Engineer: How does a binder grip a surface where exposed strand backbone and hydrophobic side chains lie among many acidic residues? That is the problem posed by this site on a bacterial BrnT family toxin.

The target is: MKFAWDEEKNATNMQKHGFDFADGEDLFDGQSPFLVAADEDDDHGEDRWRGIGVIQGRVVVAVFTEREPDIIRFISLRKANQQERRAYEEAIKDELGPH

The starting minibinder, of 91 residues, is: GPEVYLIVPSKNNSDKDRLLISKKIVEEAKEHGVRLSNLTWLNIIDVLKSIKDSPELKKERKELKEEIIKEFEKSKSKNTRKRVEKIKKLQ

Folding the sequences together gives this model.
């Protein structure tokens, strides 16, 4: 798994949300549950995905795109709000799947 | 469309659990008509590779491969068709 991002977007994300995109790589290391949904339902252009996972004990939400074969490009990374955190915790209690 | 979150299997899960999660992912994607991310496809392919020599999981592995081919080989998504072709070629 390889990671990429626009450095100006990373600077904006750090200023706005307090996360370096480099920290988002931990979402993809396979050590904790990671939930993924389509962020846009458009068959045109580049697909966007929204993921919910854990970084250093905090539930976070990432928006990303994918490039062949195994590149993740970060668009945004932020702390999950209370509703998103609860949804994550409920989803992982079922052990076998999506909510 | 509605948001449908699908879990990505963890490396900490047993081979049996990773296979069951992969079967559930395919069922949910079929049921809800949602695309799978490349990350999700790579995890399914990794599971299929890791269990290729498992006598205990041989039947379930074959069933998952057949279900994926059946459900996704004619997908309108070029990326999905490419992933299915890779799965077809797994021994």
């Amino acid at each position: 798994m390889k990671f990429a991002w626009d450095e100006e977007k990373n600077a904006t994300n750090m200023q706005k949300h307090g996360f370096d995109f480099a920290d988002g790589e931990d979402l993809f290391d396979g050590q904790s549950p990671f939930l993924v949904a389509a962020d846009e339902d458009d068959d045109h252009g580049e697909d966007r995905w929204r993921g919910i996972g854990v970084i250093q004990g905090r539930v976070v939400v990432a928006v990303f795109t994918e490039r062949e074969p195994d590149i993740i490009r970060f668009i945004s990374l932020r702390k999950a709000n209370q509703q998103e955190r609860r949804a994550y915790e409920e989803a992982i209690k079922d052990e076998l799947g999506p909510h | 469309g509605p948001e449908v979150y699908l879990i990505v299997p963890s490396k900490n899960n047993s081979d049996k659990d990773r296979l069951l999660i992969s079967k559930k992912i395919v069922e949910e994607a079929k049921e809800h008509g949602v695309r799978l991310s490349n990350l999700t496809w790579l995890n399914i392919i990794d599971v299929l590779k890791s269990i290729k020599d498992s006598p205990e999981l041989k039947k379930e592995r074959k069933e998952l491969k057949e279900e994926i081919i059946k459900e996704f080989e004619k997908s309108k998504s070029k990326n999905t068709r490419k992933r299915v072709e890779k799965i077809k070629k797994l021994q």

Analyst: It has to compensate for the water it displaces from polar groups while fitting the nonpolar ones. All structures and outcomes here are computed predictions, plausible but unconfirmed by measurement. Each mutant is built on, and compared with, the best design so far, the incumbent.

Engineer: What does p.Tyr5Glu + p.Ser37Glu do?

Analyst: Predicted binding is greatly reduced. In the starting binder's loops, Tyr5 rests against target Leu35, Val36, Ala37, Arg50 and Ile52, and Ser37 against target Trp49. The mutant has no reliable pose. Carboxylates probably suit these largely nonpolar patches poorly, but neither edit can be blamed alone.

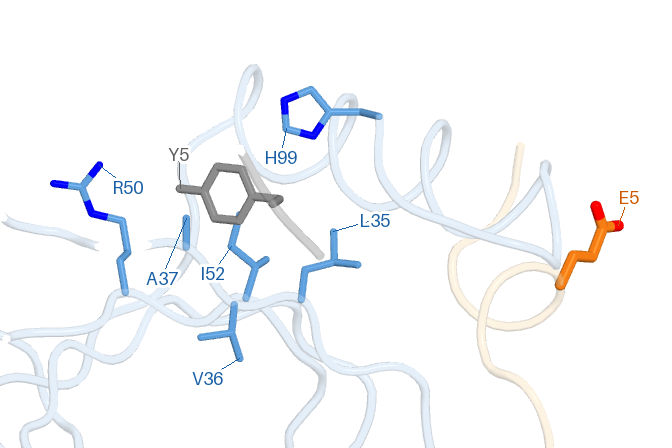
Edit p.Tyr5Glu is overlaid on the earlier pose near target Leu35, Arg50 and Ile52, with the old side chain gray, the new orange and target residues blue. These views use one predicted model apiece and draw its polar contacts as dashes; only those that persist from model to model count as bonds in the text.

Engineer: And p.Ser37Ile alone?

Analyst: The predicted effect is strongly negative. With isoleucine replacing the serine beside target Trp49, no convincing complex forms. A branched side chain may be too bulky here.

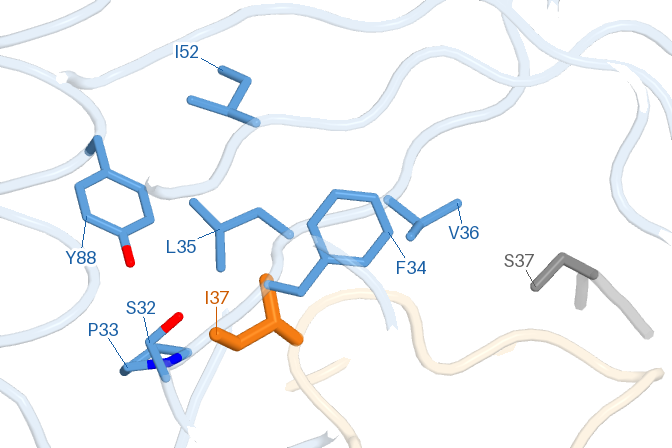
Edit p.Ser37Ile is overlaid on the earlier pose, with target Phe34, Leu35 and Val36.

Engineer: What about p.Arg35Asn?

Analyst: Predicted binding is sharply reduced. Binder loop residue Arg35 forms a salt bridge with target Asp47 and a hydrogen bond to the target's Glu40 backbone. Short, neutral asparagine cannot supply that charge pairing, which may explain why the mutant's placement is uncertain.

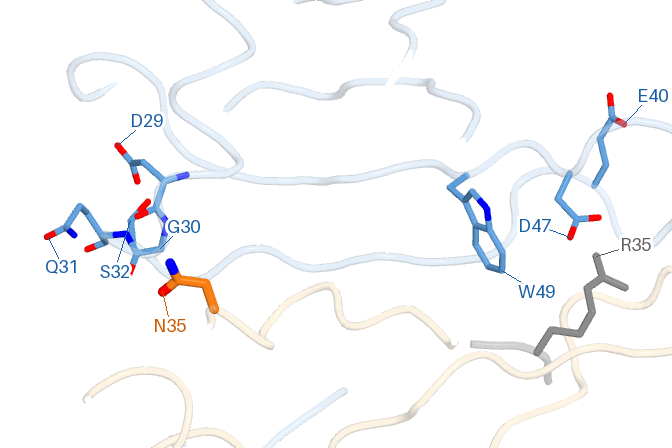
Edit p.Arg35Asn is overlaid on the earlier pose, with target Glu40, Asp47 and Trp49.

Engineer: How does p.Arg35Lys + p.Ser77Asp fare?

Analyst: Predicted binding is improved, and this becomes the incumbent. Lys35 keeps the salt bridge to target Asp47 but loses the hydrogen bond to target Glu40. Binder loop position 77, previously without a lasting contact, now puts a negative charge near that same aspartate. These contacts do not explain the gain, and neither edit is isolated.

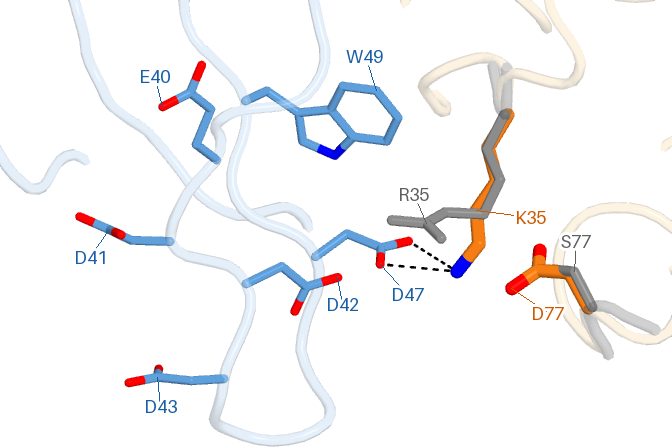
Edits p.Arg35Lys + p.Ser77Asp appear with target Glu40, Asp47 and Trp49.

Engineer: What happens with p.Ile7His + p.Lys11Tyr?

Analyst: The predicted effect is large and negative. Ile7, on the binder's strand, lies against target Pro33, Leu35, Ile92 and Glu95, while loop residue Lys11 bonds backbone to backbone with target Gly30. No dependable pose remains. Polar histidine may disrupt the hydrophobic packing, though tyrosine could contribute.

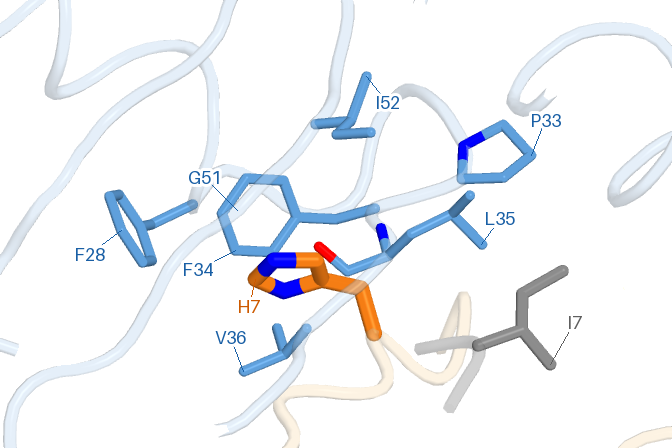
Edit p.Ile7His is overlaid on the earlier pose, with target Pro33, Phe34 and Leu35.

Engineer: And p.Ser37Asn?

Analyst: Predicted binding is reduced. Asparagine keeps serine's contact with target Trp49, reaches target Val36 and hydrogen-bonds to target Glu66, so extra contacts need not help. Since the glutamate and isoleucine mutants also lose, I infer that this position prefers a small residue.

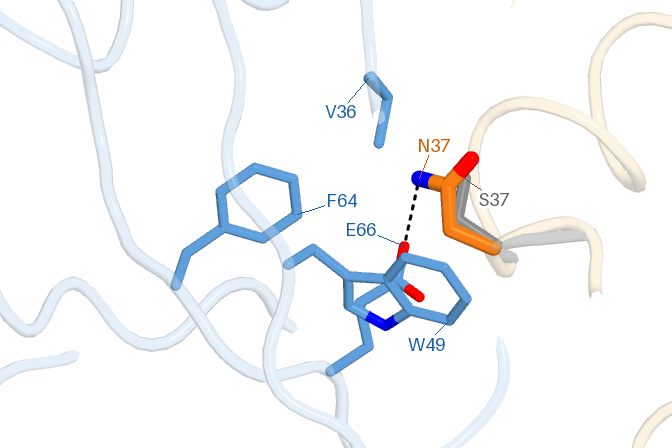
Edit p.Ser37Asn appears with target Val36, Trp49 and Glu66.

Engineer: What does p.Pro2Val do?

Analyst: Its predicted effect is negative. Neither residue at this loop position holds a target contact, but binder Ile7, Ser10 and Lys11 lose their packing against target Pro33, Ser32 and Gly30, respectively. Proline's rigidity may help position the segment that follows it.

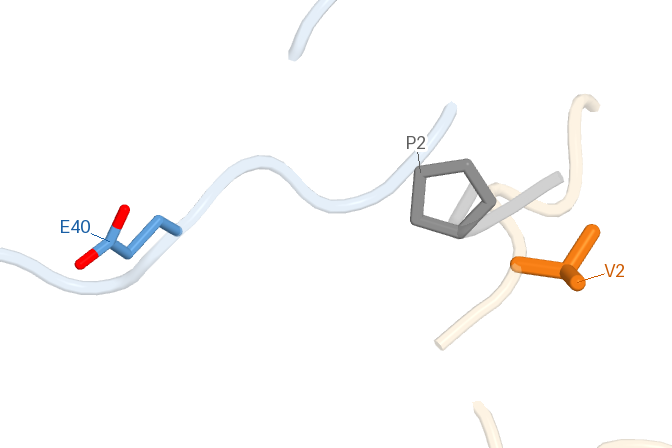
Edit p.Pro2Val appears with target Glu40.

Engineer: How about p.Lys11Leu + p.Lys35Arg?

Analyst: Predicted binding is essentially unchanged, so the incumbent stays. Leu11 preserves the backbone bond and packing with target Gly30. Arg35 pairs with target Asp41 as well as Asp47 and leans on target Trp49. Either positive residue seems acceptable at binder position 35.

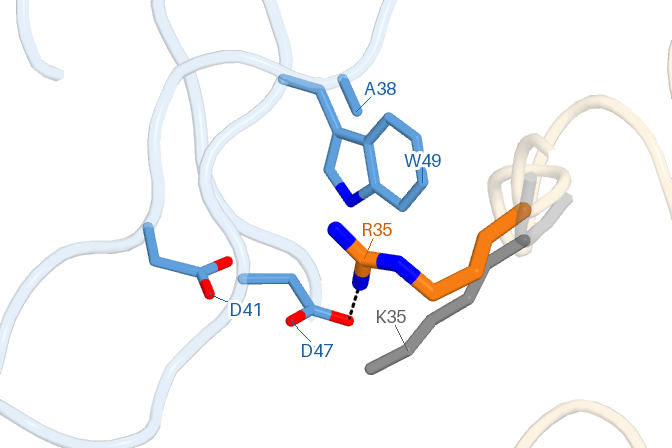
Edit p.Lys35Arg appears with target Asp41, Asp47 and Trp49.

Engineer: And p.Tyr5Met + p.Lys11Ser?

Analyst: Predicted binding is greatly reduced. Met5 covers target Leu35, Val36, Ala37 and Ile52 as tyrosine does, but Ser11 loses hold of target Gly30. The cost could come from the missing aromatic ring, the released loop or both.

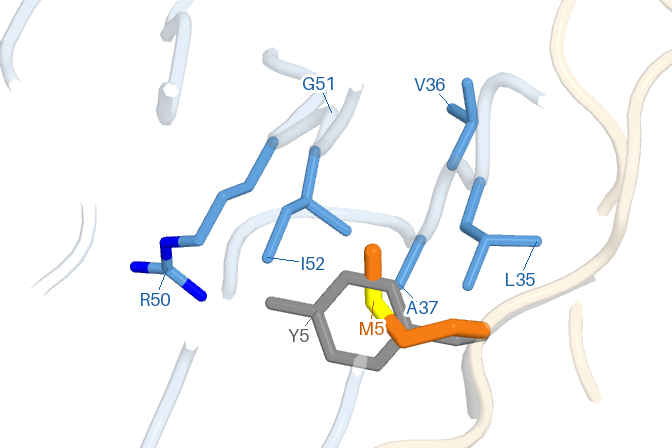
Edit p.Tyr5Met appears with target Leu35, Val36, Ala37 and Ile52.

Engineer: What follows from p.Lys35Gly?

Analyst: A strongly negative predicted effect. Glycine removes the side chain that pairs with target Asp47, and the binder cannot be placed reliably. As with asparagine, lost charge is a likely cause, perhaps compounded by a more flexible loop.

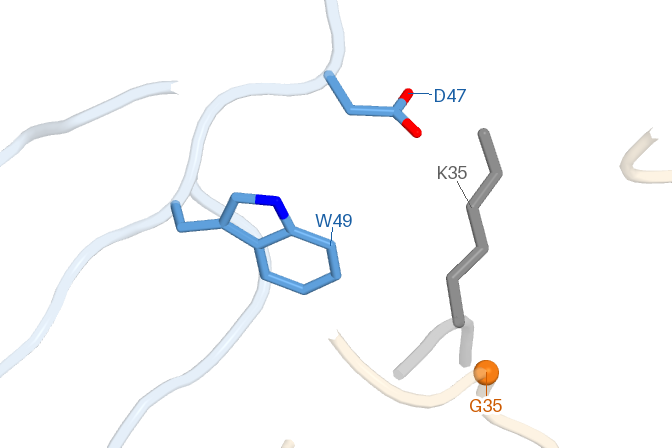
Edit p.Lys35Gly appears with target Asp47 and Trp49.

Engineer: What about p.Tyr5Phe?

Analyst: Predicted binding is about the same, and Tyr5 stays. Phenylalanine sits on the same target patch of Leu35, Val36, Ala37 and Ile52, and also meets target Arg50. The tyrosine hydroxyl therefore looks dispensable when the ring remains.

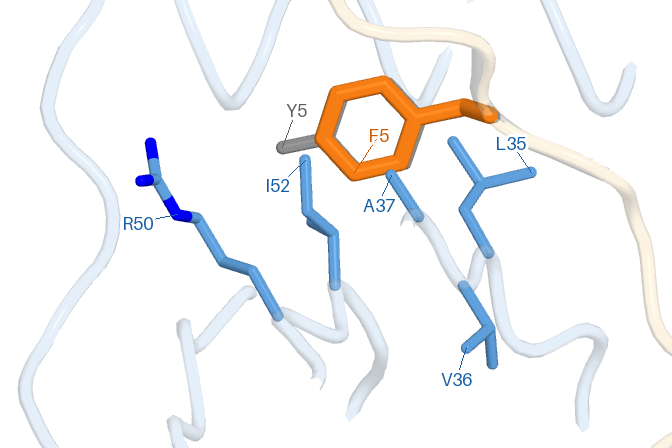
Edit p.Tyr5Phe appears with target Leu35, Arg50 and Ile52.

Engineer: And p.Leu6Tyr?

Analyst: Predicted binding is sharply reduced. This strand position keeps its backbone hydrogen bond with target Val36, and binder Tyr5 even gains one to target Arg50. The contacts leave the loss unexplained, although the larger ring might fit poorly within the binder itself.

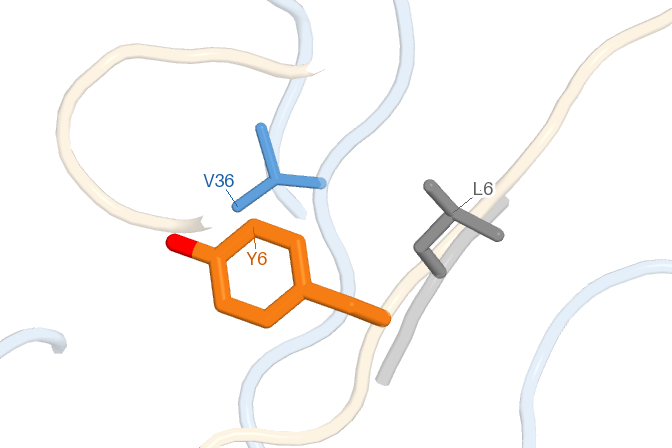
Edit p.Leu6Tyr appears with target Val36.

Engineer: How does p.Asn38Tyr + p.Arg83Asn fare?

Analyst: The predicted effect is strongly negative. Asn38, in the binder's second helix, touches target Glu66 and bonds to it through its own backbone. Arg83, in the fourth helix, bonds to the target's Pro69 backbone and pairs with target Asp70. The mutant lacks a credible pose, perhaps through crowding, lost charge or both.

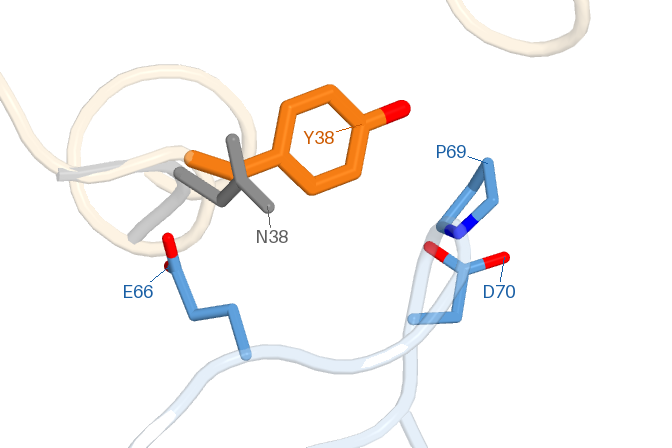
Edit p.Asn38Tyr appears with target Glu66, Pro69 and Asp70.

Engineer: What does p.Ser10Tyr do?

Analyst: It leaves predicted binding effectively unchanged and is not kept. Serine in this binder loop touches target Ser32, while tyrosine also spreads over target Gly30 and Pro33. Covering more of that target loop apparently adds little.

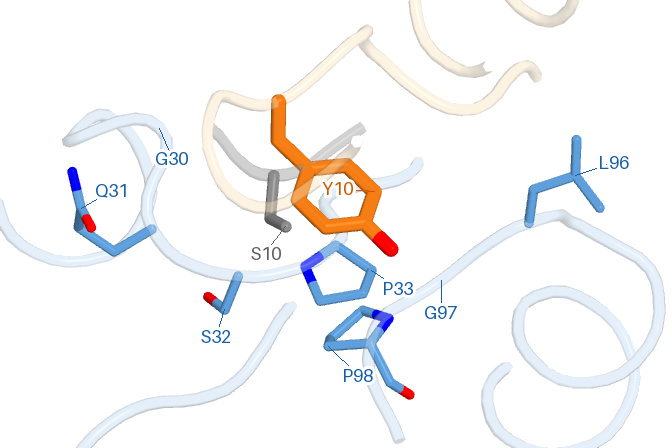
Edit p.Ser10Tyr appears with target Gly30, Ser32 and Pro33.

Engineer: And p.Lys35Tyr + p.Leu36Met?

Analyst: Predicted binding is greatly reduced. In the incumbent, Lys35 pairs with target Asp47, and its loop neighbour Leu36 only grazes target Trp49. The mutant has no trustworthy placement. That fits the other uncharged replacements at position 35, although methionine's share is unknown.

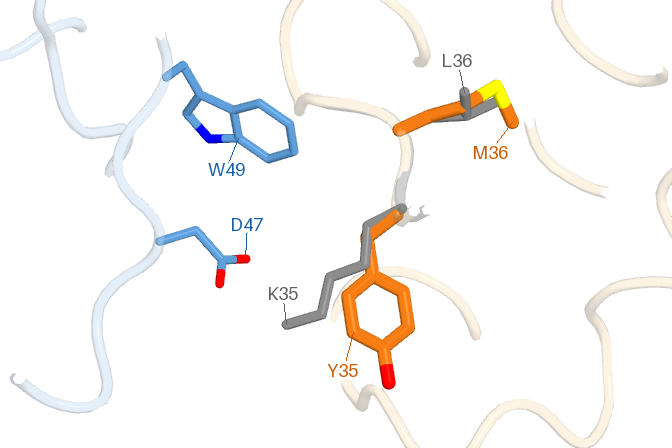
Edits p.Lys35Tyr + p.Leu36Met are overlaid on the earlier pose, with target Asp47 and Trp49.

Engineer: What about p.Leu20Arg?

Analyst: The predicted effect is positive, making this the incumbent. Leu20, in the binder's first helix, has no persistent target contact. Arginine reaches target Glu95, forming a salt bridge and a hydrogen bond to its backbone. Its length and charge probably let it engage an acidic patch that leucine cannot.

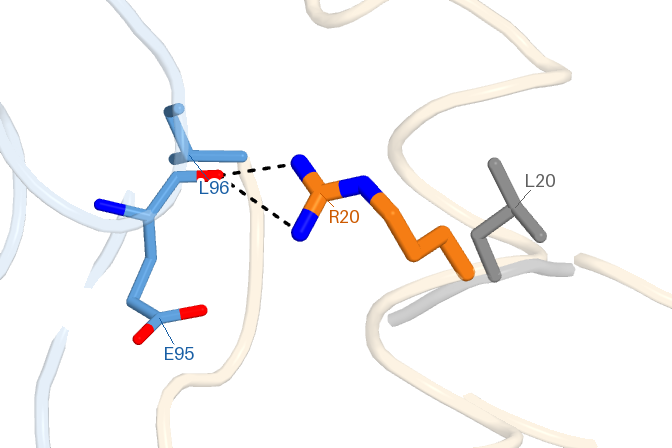
Edit p.Leu20Arg appears with target Glu95 and Leu96.

Engineer: And p.Glu28Lys?

Analyst: Predicted binding is roughly unchanged, so Glu28 stays. The glutamate, also in the first helix, has no stable target partner. Lysine just brushes target Glu95, while binder Arg20 loses its salt bridge there. More positive charge is seemingly not enough by itself.

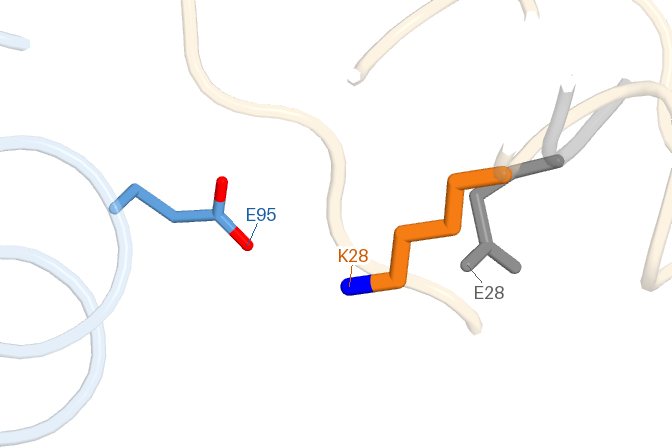
Edit p.Glu28Lys appears with target Glu95.

Engineer: What does p.Leu42His do?

Analyst: The predicted effect is about neutral, and the incumbent stands. Leu42, in the binder's second helix, rests against target Asp70, whereas histidine scarcely reaches it. Leucine's contact with that charged residue is probably worth little.

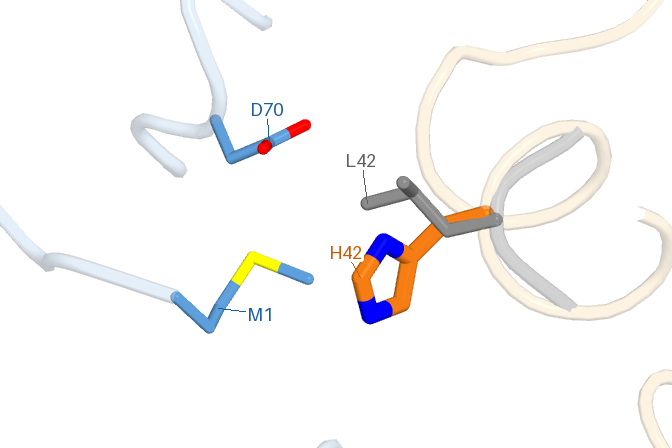
Edit p.Leu42His appears with target Met1 and Asp70.

Engineer: And p.Leu42Asn?

Analyst: Predicted binding is improved, and the edit is kept. Asparagine hydrogen-bonds to target Asp70, which neither leucine nor histidine does, so a well-placed donor plausibly helps. Contacts also shift around target Glu95: binder Pro9 gains packing there, while binder Arg20 and Lys24 lose their salt bridges to it.

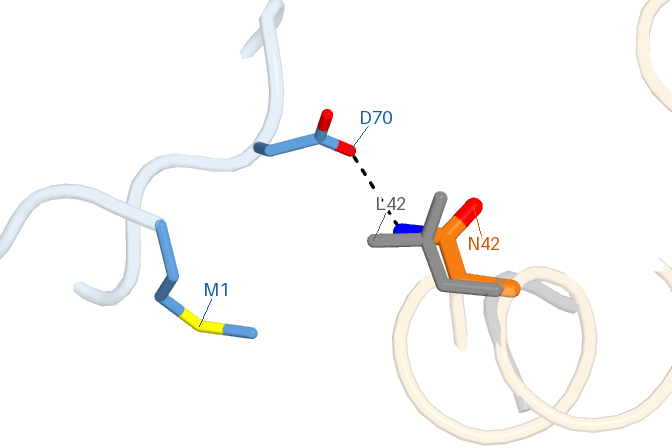
Edit p.Leu42Asn appears with target Met1 and Asp70.

Engineer: Which design ranks highest overall?

Analyst: The one carrying p.Leu20Arg + p.Arg35Lys + p.Leu42Asn + p.Ser77Asp. Its predicted binding is greatly improved over the start, and its interface is modelled with confidence.

Its sequence is: GPEVYLIVPSKNNSDKDRLRISKKIVEEAKEHGVKLSNLTWNNIIDVLKSIKDSPELKKERKELKEEIIKEFEKSKDKNTRKRVEKIKKLQ

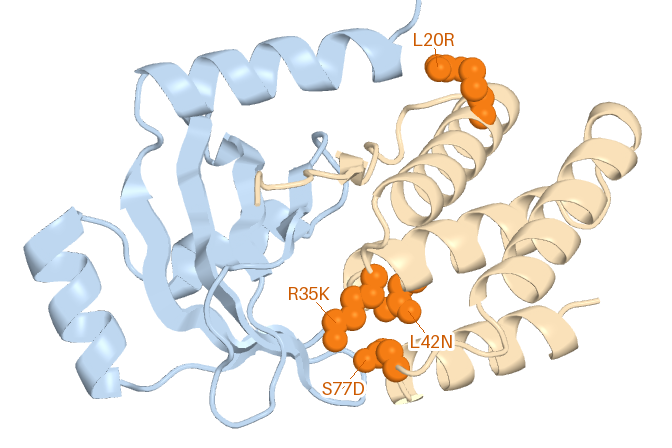
The final complex shows the target in pale blue and the binder in pale orange, with side chains that differ from the start as orange spheres.

Engineer: So what does this target want from a binder?

Analyst: The predictions favor a strand whose Leu6 and Val8 pair through their backbones with target Val36 and Phe34. Around it they favor nonpolar packing: tyrosine or phenylalanine at binder position 5 and Ile7 over target Leu35. Binder Leu39 covers target Phe28 and Phe34, though no mutant tests it.

Toward the target's acids, they favor lysine or arginine at binder position 35 for target Asp47, arginine at 20 for target Glu95, and asparagine at 42 for target Asp70. They also support keeping a small serine at 37 beside target Trp49, along with binder Pro2, the Asn38 and Arg83 pair, and the backbone bond from position 11 to target Gly30.

They disfavor an uncharged residue at 35, larger side chains at 37 and tyrosine at 6. Losing the ring at 5 or putting a polar residue at 7 also looks risky, though that evidence comes only from paired edits.